Researcher: What is the target, and where does the binder sit?

Modeller: It is centromere protein M from Strongyloidea, possibly just one domain. The site is a largely hydrophobic surface of helices and strands, bordered by loops.

Researcher: The target sequence is MQQKSPIVLIVAGEESELIVRALSEVFCAAFHISSSVLVIDLTSESVREKLHEGLDRAVHSTVPLAILNGVDHLGWDSPLILHAFADDSSLTTSRALLLLTMKKNFHVSKEQCEKSVMEYLSAKWINGGGSADNVFPILSRIMQFLICL

The starting design, a 73-residue minibinder, is NLVDKIFKLLKKIGKIVIKFMDGDDKDDEEVIEAFEDLIEEAEEAGNEKLLQFFIAVIEIFMKFLKEFKEEKK

How are replacements judged?

Modeller: Structures and outcomes are computed, not measured: each change's effect is inferred from how a prediction model rates the interface. We compare each variant with the baseline, the best design so far. Replacements are always in the binder.

Researcher: Take K49E/F53R/F68Y. K49 hydrogen-bonds to the backbone of target L149, F53 lies against target I19 and I147, and F68 against target F31.

Modeller: Predicted affinity decreases sharply, and no reliable pose emerges. Reversing one charge and putting another on a hydrophobic patch could both contribute.

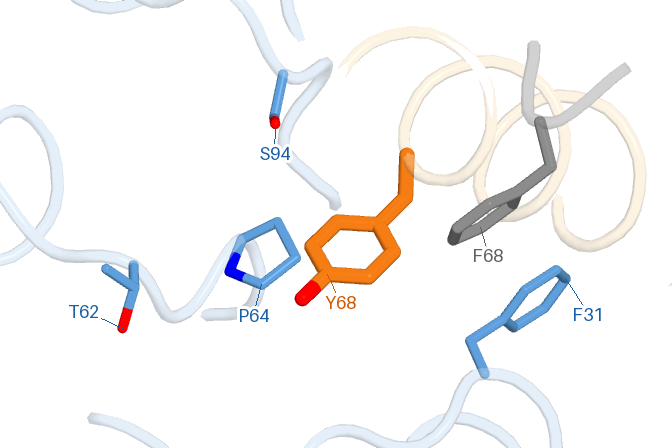
F68Y on the baseline pose near target F31 and S94, with the old side chain gray, the new orange and target residues blue. Only one of the repeated predictions is pictured each time, with dashes for its possible hydrogen bonds; the text goes by what most predictions agree on, which may be fewer bonds.

Researcher: What about F68H/E71R/K72N? Of these third-helix residues, only F68 has a steady contact, with target F31.

Modeller: This ranks higher and becomes the baseline. H68 leaves F31, R71 grazes target S94, and N72 stays free. Binder K49 switches its backbone hydrogen bond from target L149 to V108. The F68 contact appears dispensable, but these shifts don't clearly explain the gain.

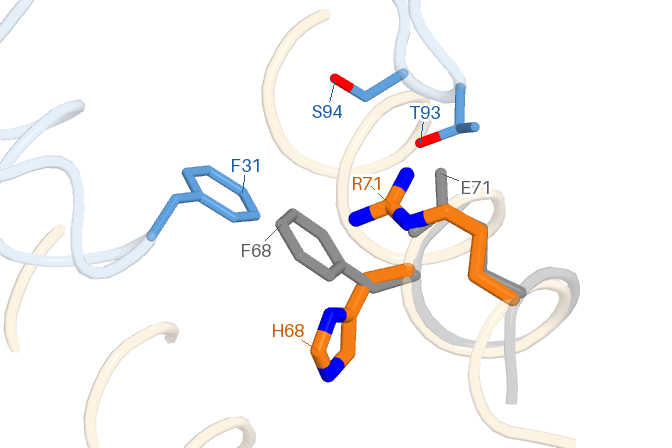
E71R and F68H beside target F31, T93 and S94.

Researcher: In V17I/F53H/F61Y, first-helix V17 starts against target A30 and F31, F53 against I19 and I147, and F61 among L23, V26, F27 and F31.

Modeller: The modelled interface deteriorates badly, leaving placement uncertain. Histidine and tyrosine both bring polar groups into greasy surroundings, a plausible cost.

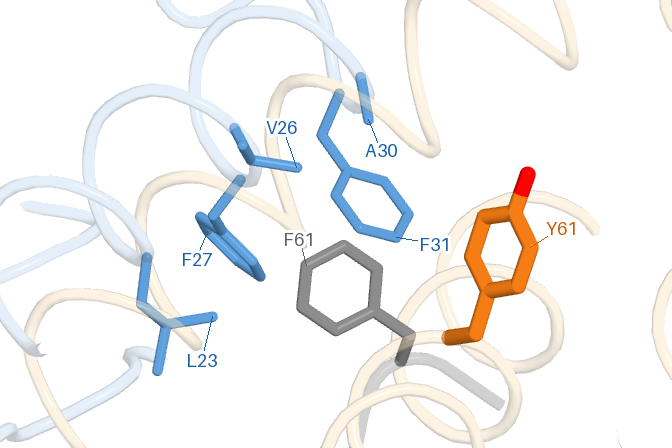
F61Y on the baseline pose among target L23, V26, F27, A30 and F31.

Researcher: And V3Y/M21W/F64E? V3 touches target E15, M21 touches F31, and F64 sits in a pocket of target I7, F27, F31, R95, A96 and L97.

Modeller: Computed binding goes down steeply, with no dependable pose. Burying a carboxylate in that mostly nonpolar pocket is the likeliest problem, though the new aromatics may also crowd.

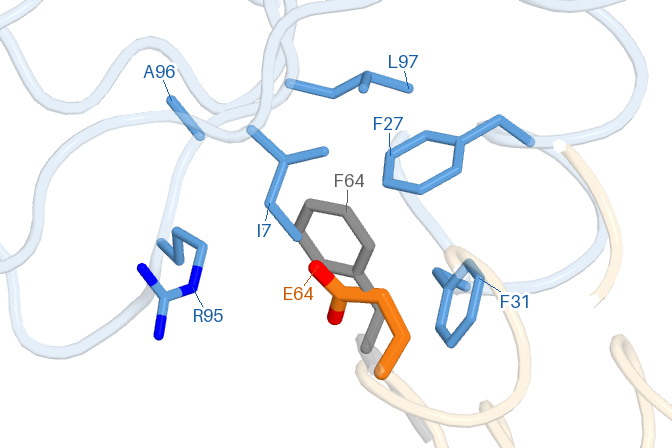
F64E on the baseline pose, with target I7, F27, F31 and L97.

Researcher: L10F/F64I/E67I changes that pocket residue too. L10 rests on target A22 and L23, and E67 forms a salt bridge with target R95.

Modeller: It ranks far lower, and the binder cannot be placed confidently. Extra bulk at 10, a differently shaped side chain at 64 and removal of the acid are all suspects.

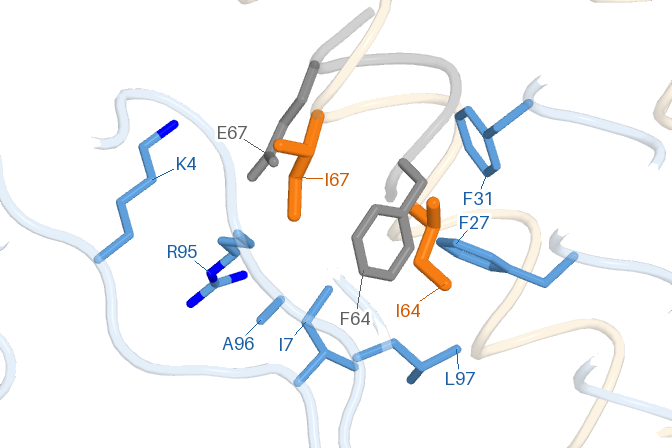
F64I and E67I near target I7, F27, F31 and R95.

Researcher: How does F7V/I18M/K63V fare? F7 covers target L18 and A22, I18 meets A29 and A30, and K63 meets I7 and F145.

Modeller: Predicted affinity is about unchanged. V7 only brushes its partners, M18 keeps both, and V63 trades target F145 for R95. These positions seem forgiving.

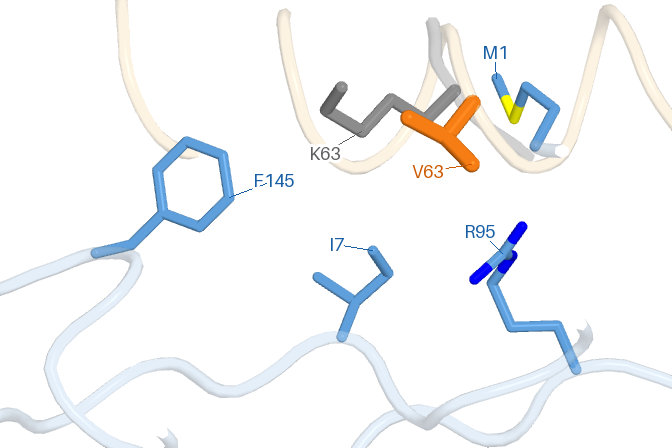
K63V with target I7, R95 and F145.

Researcher: Consider Q52N/A56T/E67D. Q52 touches target K110, A56 skims F145 and I147, and E67 pairs with R95.

Modeller: The ranking holds about level. N52 keeps its contact, T56 packs more closely, and D67 bridges to target K4 and R95. A shorter acid apparently suffices.

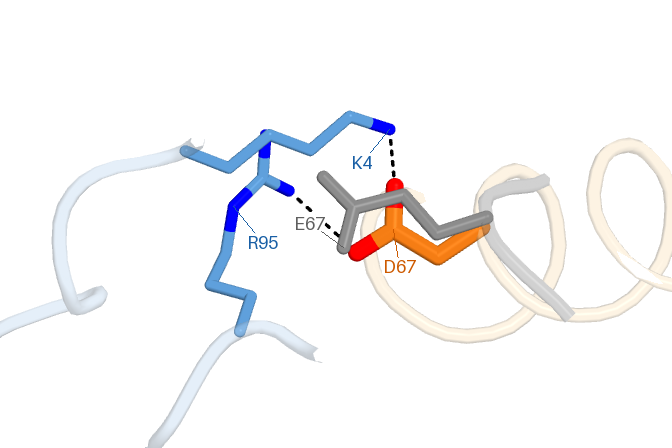
E67D with target K4 and R95.

Researcher: What of F54A/K63I/L65V? F54 has no steady partner, K63 touches target I7 and F145, and L65 touches F31.

Modeller: The modelled interface improves, so these replacements carry forward. A54 stays free, I63 keeps only I7, and V65 keeps F31. Binder A56 settles against target I147, while binder I18 leaves A29. The helix may seat better, but no single replacement can take credit.

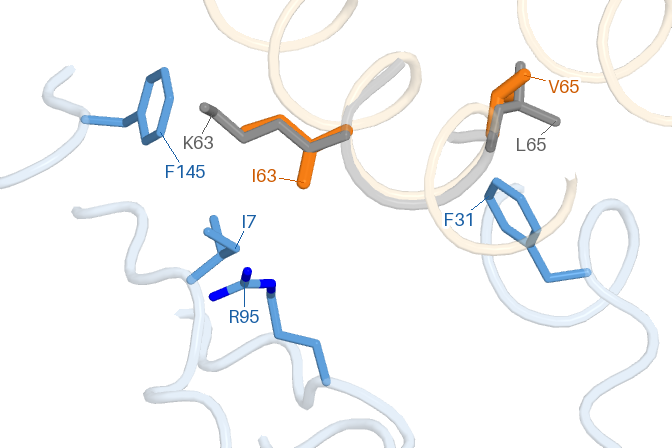
K63I and L65V with target I7, F31, R95 and F145.

Researcher: In K8D/G14K/I58A, K8 and I58 lack steady contacts, and G14 lies just within reach of target V26 and A30.

Modeller: Computed binding hardly moves. K14 now leans on both, probably through its hydrocarbon stem, while D8 and A58 stay clear. Added contact need not mean a better prediction.

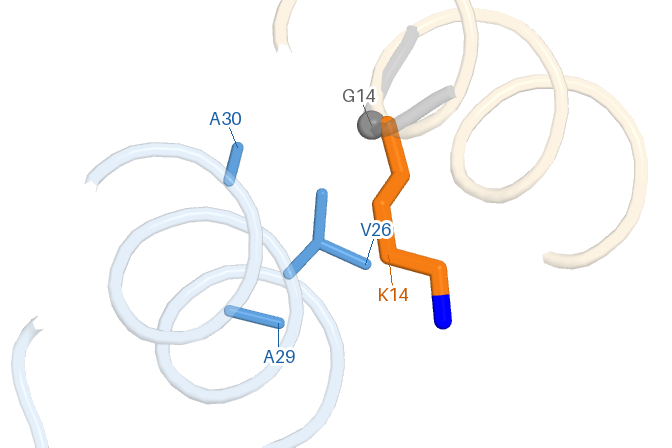
G14K beside target V26, A29 and A30.

Researcher: And G14K/A56V/F64L? G14 skims target V26 and A30, A56 rests on I147, and F64 fills its pocket.

Modeller: It ranks about the same. K14 touches target V26, V56 adds F145, and L64 retains I7, F27, R95 and L97. Target F31 loses binder residues 17, 61 and 64 but gains H68. The pocket seems not to require a ring.

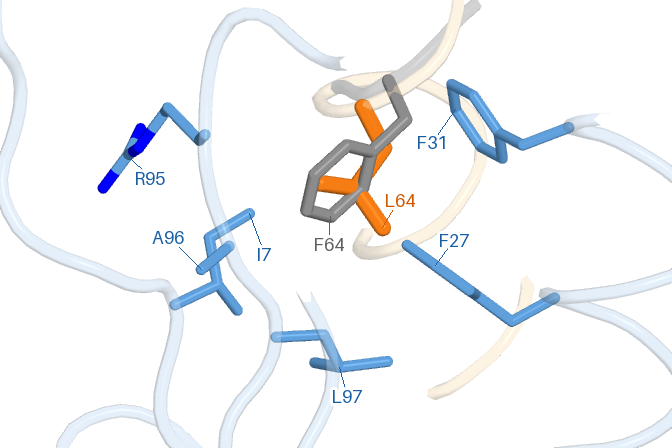
F64L among target I7, F27, F31, R95, A96 and L97.

Researcher: A56I/V57K/E67Y replaces residues touching target I147, L23 and R95, respectively. What happens?

Modeller: Predicted affinity decreases greatly, and no convincing pose remains. Lysine against a leucine could bury a charge, and tyrosine cannot supply the salt bridge.

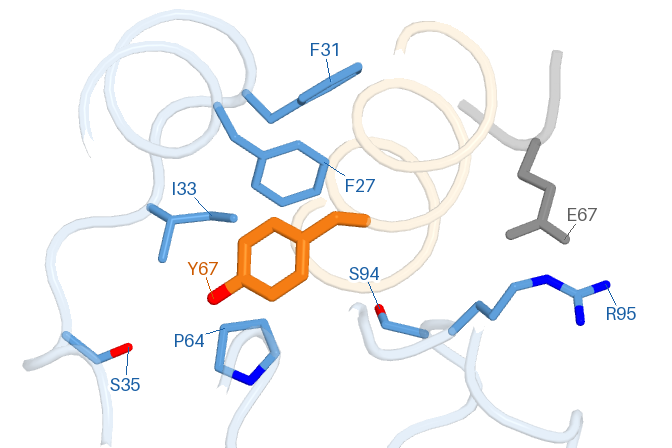
E67Y on the baseline pose near target F31, S94 and R95.

Researcher: Take V57A/F61W/E67K. V57 meets target L23, F61 spans L23, V26, F27 and F31, and E67 pairs with R95.

Modeller: The modelled interface deteriorates severely. A57 and K67 lose steady contact, and W61 touches only target F27 and A30. Uncovering L23 and placing a positive charge near R95 probably both hurt.

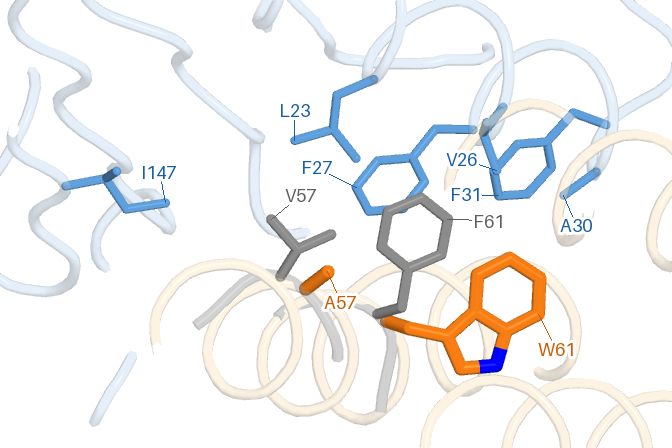
F61W and V57A near target L23, V26, F27 and A30.

Researcher: What about F7L/L9V/F64L? F7 covers target L18 and A22, binder L9 has no steady contact, and F64 occupies the pocket.

Modeller: Computed binding stays similar. L7 contacts its partners lightly, V9 stays free, and L64 holds target I7, F27, F31 and L97. Leucine again seems adequate there.

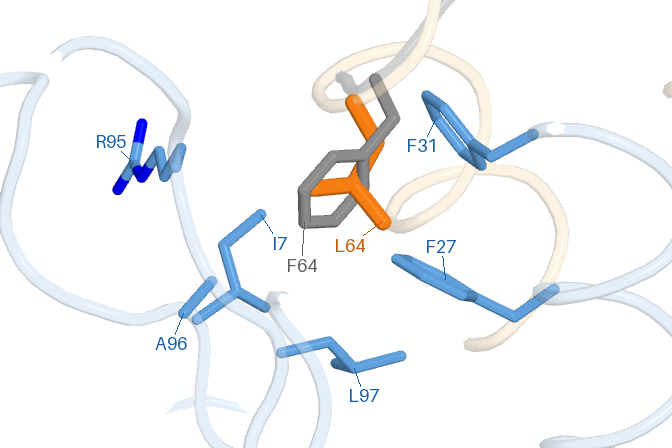
F64L with target I7, F27, F31 and L97.

Researcher: In I6A/K49F/F53R, I6 touches target I19, and F53 touches I19 and I147. K49 lies on target L149 and hydrogen-bonds to the backbone of V108 and C148.

Modeller: This ranks lower. A6 scarcely reaches I19, and F49 keeps L149 without the hydrogen bonds. R53 keeps I147 and bonds to the C148 backbone, but leaves I19. That new bond presumably cannot repay the losses.

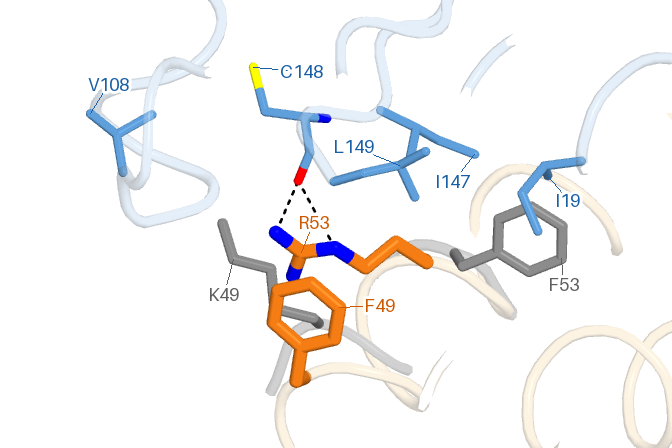
F53R and K49F with target I19, V108, I147, C148 and L149.

Researcher: And V17L/F61L/I63M? V17 meets target A30 and F31, F61 spans the patch from L23 to F31, and I63 meets I7.

Modeller: The ranking is essentially unchanged. L17 keeps only A30, L61 just grazes F27 and F31, and M63 adds target F145. The contacts don't explain why thinner packing at 61 is tolerated.

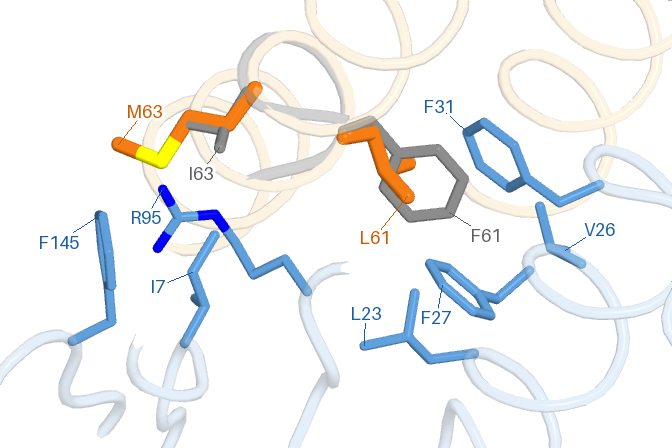
F61L and I63M near target I7, F27, F31 and F145.

Researcher: Consider V3L/E48F/R71Q. V3 touches target E15, E48 sits near the like-charged target E111, and R71 grazes S94.

Modeller: Predicted affinity holds steady. L3 moves onto target L18 and I19, F48 brushes S109 and K110, and Q71 hydrogen-bonds to the T93 backbone. Removing the charge repulsion brings no net gain, perhaps because it is peripheral.

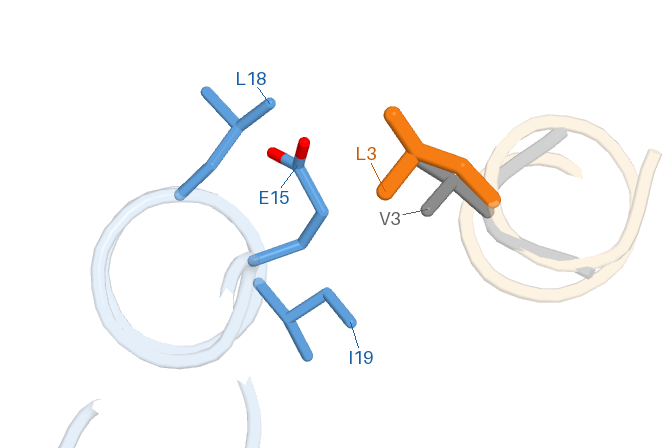
V3L with target E15, L18 and I19.

Researcher: Which design is best overall?

Modeller: The one combining F68H/E71R/K72N with F54A/K63I/L65V. It ranks higher than the start, with a confidently predicted interface.

Its sequence is NLVDKIFKLLKKIGKIVIKFMDGDDKDDEEVIEAFEDLIEEAEEAGNEKLLQFAIAVIEIFMIFVKEHKERNK

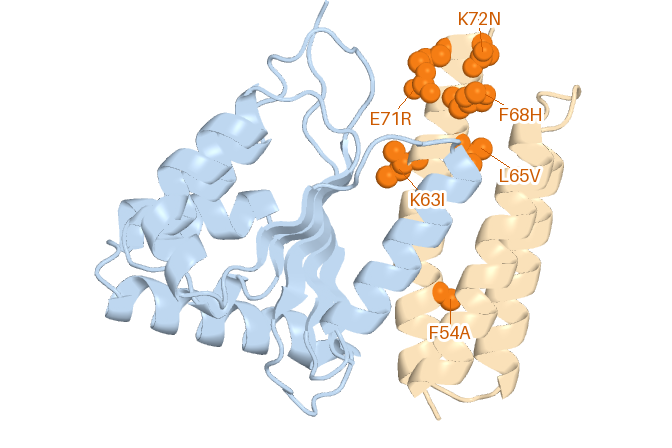
The final complex, target pale blue and binder pale orange, with side chains that differ from the start as orange spheres.

Researcher: What does this target want from a binder?

Modeller: The predictions favor a hydrophobic third-helix face: F53 on target I19 and I147, V57 on L23, I60 on I7, L9, L97 and F145, and F61 and F64 around F27 and F31. Leucine is tolerated at 61 or 64, and 56 accepts alanine, threonine or valine. First-helix I6 and L10 add nonpolar cover.

At the edges, they favor an acid at binder 67 for target R95, and lysine at 49 for the target backbone. Since replacements come in groups, the cautions are inferences: avoid charged or polar side chains at 53, 57 and 64, tyrosine or tryptophan at 61, and losing the acid at 67.